User: The target is a PRD domain-containing protein from Selenomonas: MMLDAQFDVDMPEDEAGFIAMHLIDAQLDLKQPMADKILHLIEEISNIVRRTCGIEFDKDSLPYYRFVTHLKFFAQRMFSGVNPPQDDVDEEMEAMVQKKYQRAHECVEKIAAFLARKYRYAVSGDEQFYLMIHIAKIIRKSQE

The starting nanobody, numbered sequentially: EVQLVESGGGLVQAGGSLRLSCVASGISLSRYSTAWYRQPPGNERDWVATILPTLTVYADSVKGRFTVSRDNAKNTLYLQMNSLEPEDTATYYCWDAKHQIWGQGTLVTVSS

Here is the predicted structure of the unmutated complex.
Amino acid sequence: MMLDAQFDVDMPEDEAGFIAMHLIDAQLDLKQPMADKILHLIEEISNIVRRTCGIEFDKDSLPYYRFVTHLKFFAQRMFSGVNPPQDDVDEEMEAMVQKKYQRAHECVEKIAAFLARKYRYAVSGDEQFYLMIHIAKIIRKSQE
Amino acid sequence: EVQLVESGGGLVQAGGSLRLSCVASGISLSRYSTAWYRQPPGNERDWVATILPTLTVYADSVKGRFTVSRDNAKNTLYLQMNSLEPEDTATYYCWDAKHQIWGQGTLVTVSS
Repeated sequence: MMLDAQFDVDMPEDEAGFIAMHLIDAQLDLKQPMADKILHLIEEISNIVRRTCGIEFDKDSLPYYRFVTHLKFFAQRMFSGVNPPQDDVDEEMEAMVQKKYQRAHECVEKIAAFLARKYRYAVSGDEQFYLMIHIAKIIRKSQE
Repeated sequence: EVQLVESGGGLVQAGGSLRLSCVASGISLSRYSTAWYRQPPGNERDWVATILPTLTVYADSVKGRFTVSRDNAKNTLYLQMNSLEPEDTATYYCWDAKHQIWGQGTLVTVSS
């Protein structure tokens, strides 16, 4: 049996649930704060995208799944202090993509400003490019 | 080769002003985000401002006193610092998001 949150505990929500929840809260303070931070960040970035682009997500779509998956790994790197990827995306390609997908680019700038202000995190150029590609696909899907 | 060179630091009295420069080579500042950081003596680097192609955001501690501007023809970023306070004493660094490169820093000392 595993000690993680996957443990199958068949307890009623009354007294036994309170005891289990109290113990889980202590473990969350030690082990789970990363998961809560990641989920909260995904929600914050998703809200910026929805409001800035004026769209609603199709949560059953592949672009949405890929976007959220990308945000999960992005957040894991950001909160763990792991260096961002440095893929040296071609500068002329970046400029062309920025010009073609201006709504997505605007959204990425707002996300980058938000992360700098709230989290004091300066988003790298490659991270901004990848976010822009995912957001551009979300925008296109919302127009179908 | 990508390089950032800060300049314009120096000694200034509290309430004074100073203008820092960050000259870039090997990268276009107009297309990529840049950030200003500062490191007070004996402390960790602290974020000052992030400069994006179309907007700029400031740390609350400098908002209203510091202004970033850009000269694309010179590929140069400026930090205008007004109403300086002793807690603004630090080495100021420019950081390039594309290549994740730091400049060498320029020291600002604000005396009482």

Reply: All structures and outcomes here come from computation, not measurement.

User: What happens with binder Leu52 to Asp plus Pro53 to His?

Reply: Both CDR2 residues rest against target Glu109, and Leu52 also touches target Ala112 and Ala113. Computed binding goes down sharply. The mutant cannot be placed reliably. Aspartate may repel Glu109, but either mutation could be responsible.

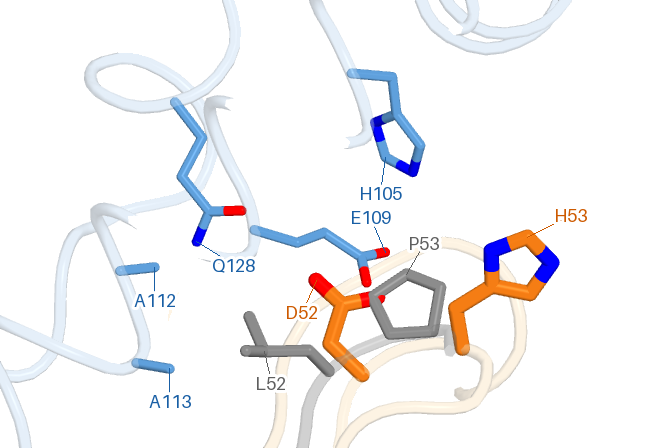
Leu52 to Asp and Pro53 to His are overlaid on the parent's pose (old side chains gray, new orange), near target Glu109 and Ala112 (blue). The close-ups each come from a single predicted structure, whose polar contacts are dashed; a bond that most other predictions lack is treated as absent in the text.

User: And binder Ala97 to Gly?

Reply: This CDR3 alanine touches target Ser124 and shares a backbone hydrogen bond with target Gly125. The modelled interface improves, making this mutant the parent. Glycine keeps that bond, while binder Tyr32 and Ser33 switch hydrogen bonds to target Gln98 and Val123. Removing the methyl may let the loops settle differently.

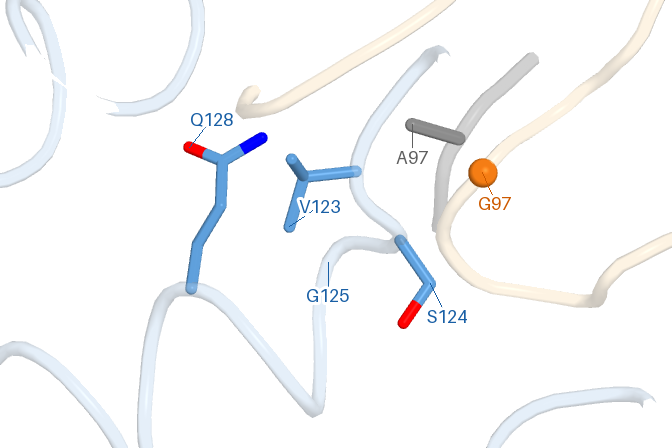
Ala97 to Gly is shown beside target Ser124 and Gly125.

User: What about binder Tyr32 to Phe?

Reply: In CDR1, the tyrosine lies against target Glu94 and Gln98, hydrogen-bonding to the latter. The calculation favors the mutant, which becomes the parent. Phenylalanine contacts target Glu91, Glu94 and Ala95, and its backbone bonds to target Gln128. Binder Ser30 and Arg31 gain hydrogen bonds to Glu91. Without its hydroxyl, the ring probably fits this helix better.

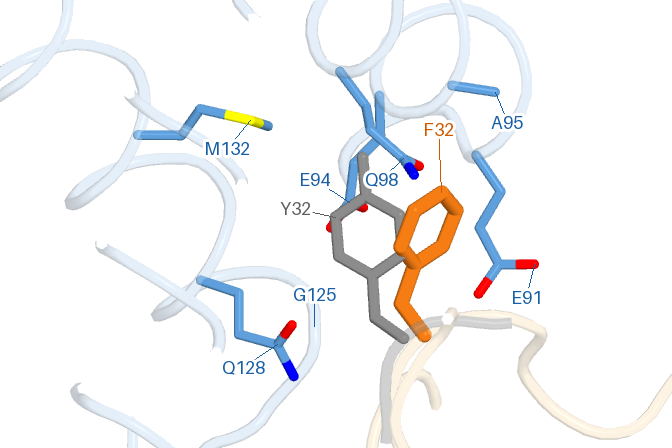
Tyr32 to Phe appears with target Glu91, Glu94, Ala95 and Gln98.

User: How does binder Leu52 to Tyr fare?

Reply: The leucine now touches target Ala112. The modelled interface deteriorates greatly. Tyrosine reaches target Glu109 too, but binder Arg31 and Phe32 lose their backbone hydrogen bonds to the target. The larger ring may push the binder out of position.

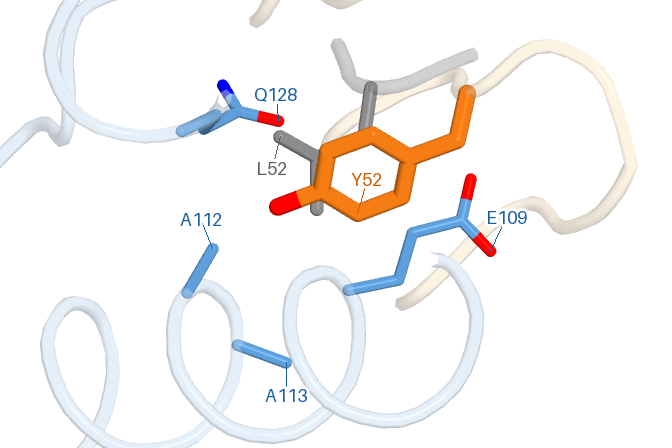
Leu52 to Tyr is drawn with target Glu109 and Ala112.

User: And binder Gln100 to His?

Reply: This CDR3 glutamine touches target Pro84 and Gln86 and hydrogen-bonds to the target backbone at Pro84 and Pro85. Computed binding is essentially unchanged, so the parent stays. Histidine keeps the packing and bonds to target Asp126 instead, while binder His99 loses its bond to Gln86. Gains and losses plausibly cancel.

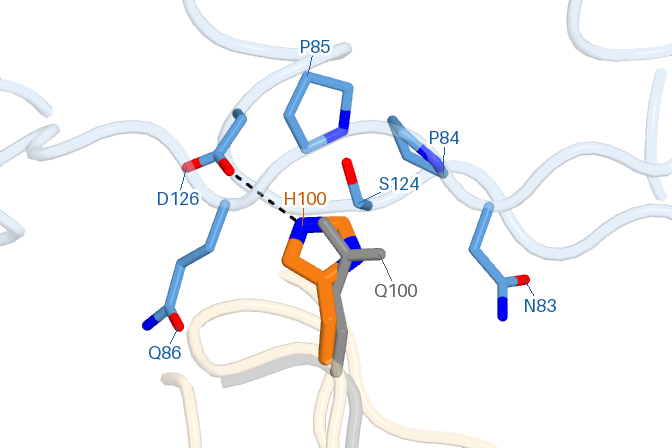
Gln100 to His appears near target Pro84, Gln86 and Asp126.

User: What does binder Ser30 to Phe do?

Reply: The CDR1 serine hydrogen-bonds to target Glu91. The calculation strongly disfavors this mutant. Phenylalanine finds no lasting contact, and binder Arg31 loses its backbone bond to Glu91, suggesting that the hydroxyl helps anchor the loop.

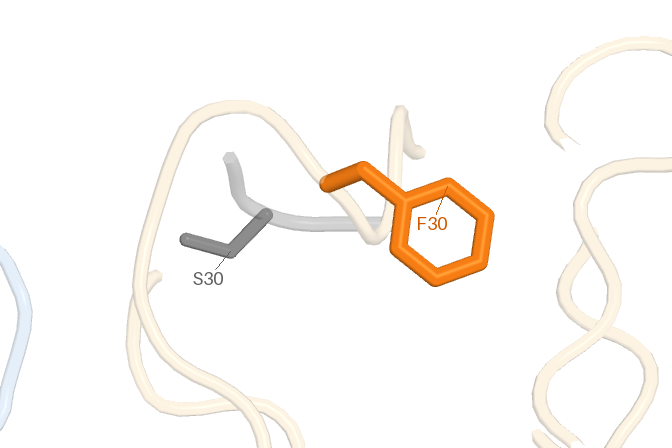
Ser30 to Phe is shown with the parent overlaid on the mutant's pose.

User: And binder Gly97 to Ser?

Reply: Glycine pairs its backbone with target Gly125. Computed binding goes down steeply. Serine keeps that bond and touches target Ser124, but binder Ser30 and Arg31 lose hydrogen bonds to target Glu91. As with alanine, even a small side chain seems to shift CDR1.

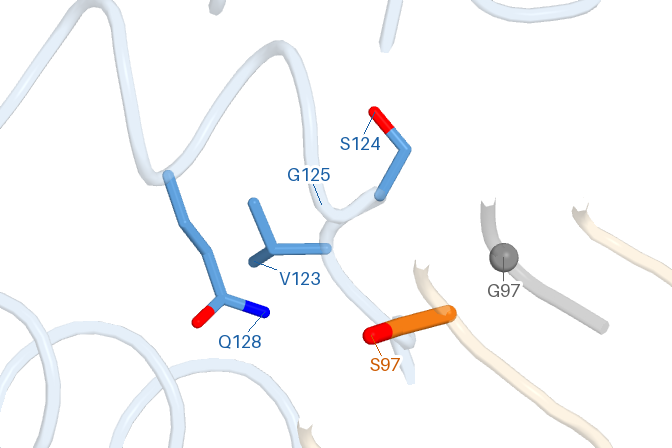
Gly97 to Ser appears beside target Ser124 and Gly125.

User: What about binder Leu52 to Ala?

Reply: Leucine leans on target Ala112. This mutation is heavily disfavored by the calculation, and no dependable binding arrangement emerges. Together with the tyrosine result, that suggests a need for a medium-sized hydrophobic side chain.

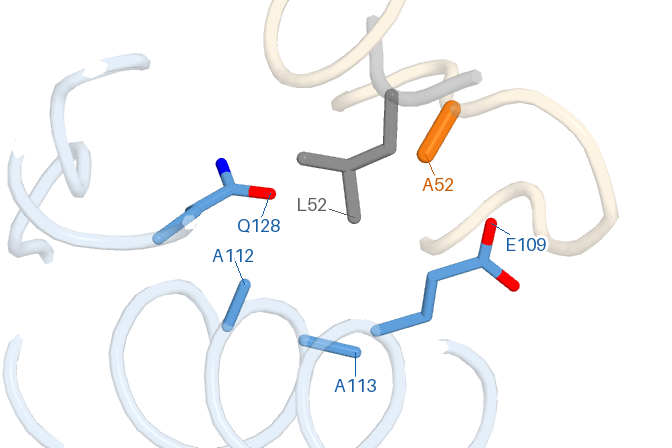
Leu52 to Ala is drawn near target Glu109, Ala112 and Ala113.

User: How about binder Ser30 to Asp?

Reply: Serine bonds to target Glu91. The modelled interface deteriorates. Aspartate has no stable partner, and binder Arg31 loses its salt bridge and backbone bond to Glu91. The missing hydrogen-bond donor probably matters, perhaps alongside charge repulsion.

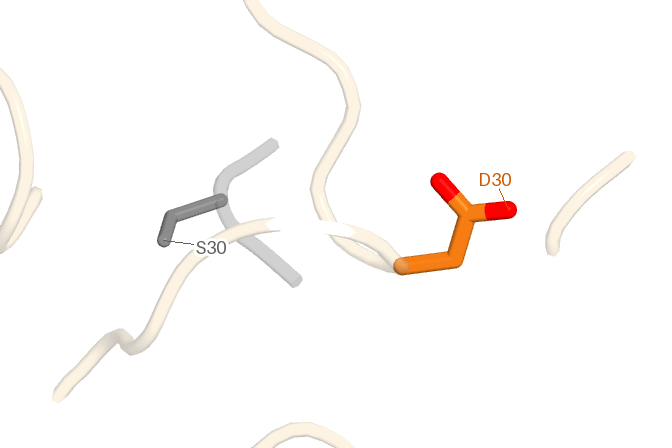
Ser30 to Asp appears with the parent superimposed on the mutant.

User: And binder Thr50 to Val?

Reply: This CDR2 threonine only grazes target Ala116 and Ala122. Computed binding goes down. Valine just brushes Ala116, while in the binder framework Tyr37 loses packing on Ala122 and Trp47 its bond to target Arg120. Position 50's own faint contacts do not explain the result.

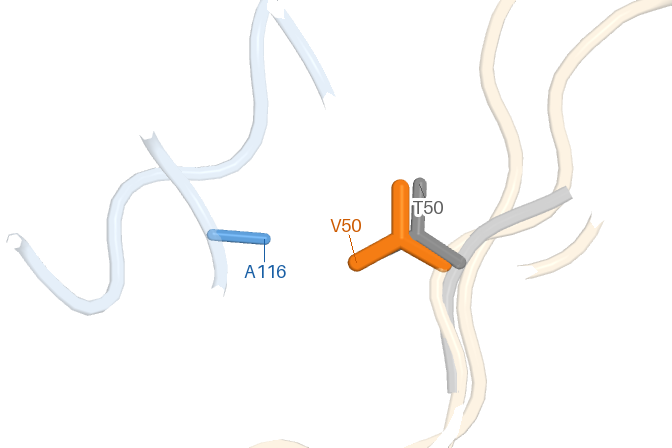
Thr50 to Val is shown near target Ala116, with the parent overlaid on the mutant's pose.

User: What happens with binder Phe32 to Thr plus His99 to Gln?

Reply: Phenylalanine covers target Glu91, Glu94 and Ala95 and bonds to target Gln128, while the CDR3 histidine's backbone bonds to target Gln86. The modelled interface deteriorates severely, leaving the mutant's placement uncertain. Losing the ring is a plausible cause, though neither mutation is tested alone.

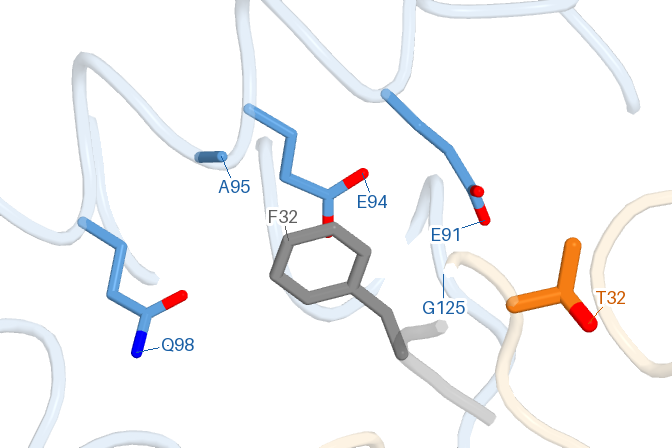
Phe32 to Thr is overlaid on the parent's pose beside target Glu91, Glu94 and Ala95.

User: And binder Gly97 to Lys?

Reply: Glycine makes the backbone bond to target Gly125. The calculation strongly disfavors lysine and yields no trustworthy arrangement. A long side chain probably cannot fit where the backbones meet.

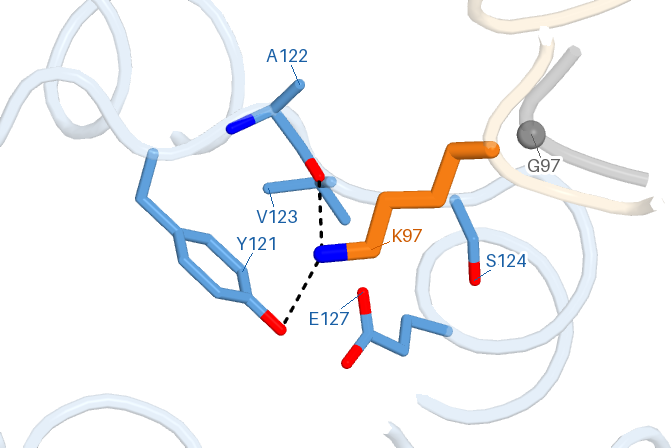
Gly97 to Lys appears with target Val123, Ser124 and Glu127.

User: What about binder Ser30 to Lys?

Reply: The serine's partner is target Glu91. Computed binding goes down a long way. Despite its complementary charge, lysine makes no persistent contact, and binder Arg31 loses salt bridges to target Glu91 and Glu92. A short hydrogen-bonding side chain apparently matters more than charge.

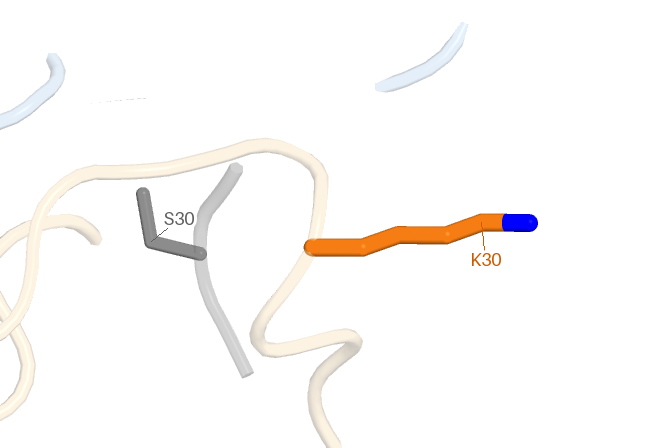
Ser30 to Lys is drawn with the parent superimposed on the mutant.

User: How does binder Ser28 to Thr plus Pro53 to Thr fare?

Reply: The CDR1 serine has no consistent target contact, while the proline touches target His105 and Glu109. Computed binding goes up, and both mutations enter the parent. Binder Thr28 remains unengaged, but Thr53 keeps the His105 contact and hydrogen-bonds through its backbone to Glu109, against which binder Leu52 and Leu55 now pack. A backbone NH, which proline lacks, may explain the gain, although neither mutation is isolated.

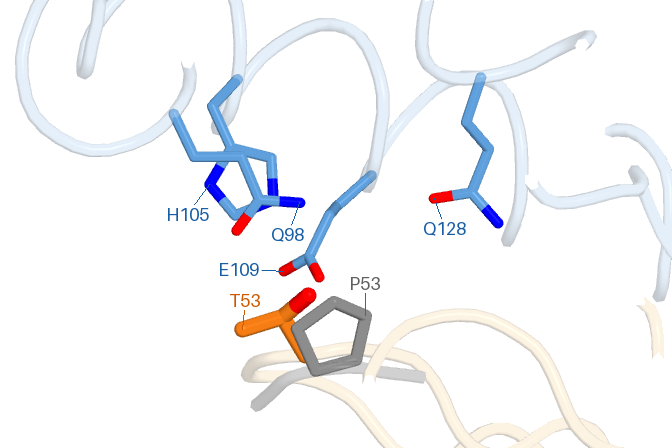
Pro53 to Thr appears beside target His105 and Glu109.

User: And binder Trp95 to Val?

Reply: This CDR3 tryptophan lies across target Ala122 and Ser124. The modelled interface deteriorates sharply. Valine holds no steady contact, and binder Phe32 and Trp47 lose backbone bonds to the target. Valine is probably too short to reach this loop.

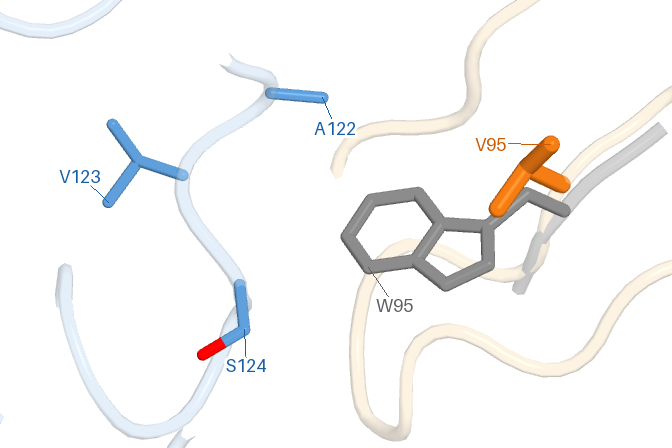
Trp95 to Val is shown with target Ala122, Val123 and Ser124.

User: Which design comes out best?

Reply: The one combining Ser28 to Thr, Tyr32 to Phe, Pro53 to Thr and Ala97 to Gly. Its interface is confidently predicted, and its computed binding is far above the starting nanobody's.

Its sequence: EVQLVESGGGLVQAGGSLRLSCVASGITLSRFSTAWYRQPPGNERDWVATILTTLTVYADSVKGRFTVSRDNAKNTLYLQMNSLEPEDTATYYCWDGKHQIWGQGTLVTVSS

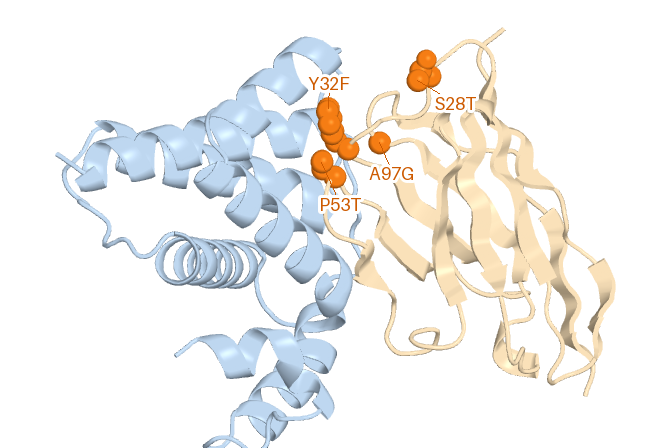
The whole complex shows the target in pale blue and the binder in pale orange, with mutated side chains as orange spheres.

User: What does this target want from a binder?

Reply: Against the target's acidic Glu91 helix, the predictions favor a small hydroxyl at binder position 30 and a plain aromatic ring at 32. Near target Glu109 and Ala112, they favor leucine at 52 and, more tentatively, a free backbone NH at 53. Along target Ala122 to Gly125, they favor a broad tryptophan at 95 and no side chain at 97. Binder Trp47 and salt bridges from binder Arg31, Asp46, Asp60 and Lys98 also feature in the modelled interface, though none is tested by mutation.

The predictions tolerate histidine at binder position 100 but argue against replacing Ser30, swapping Thr50 for valine, resizing Leu52, shrinking Trp95 or adding bulk at Gly97.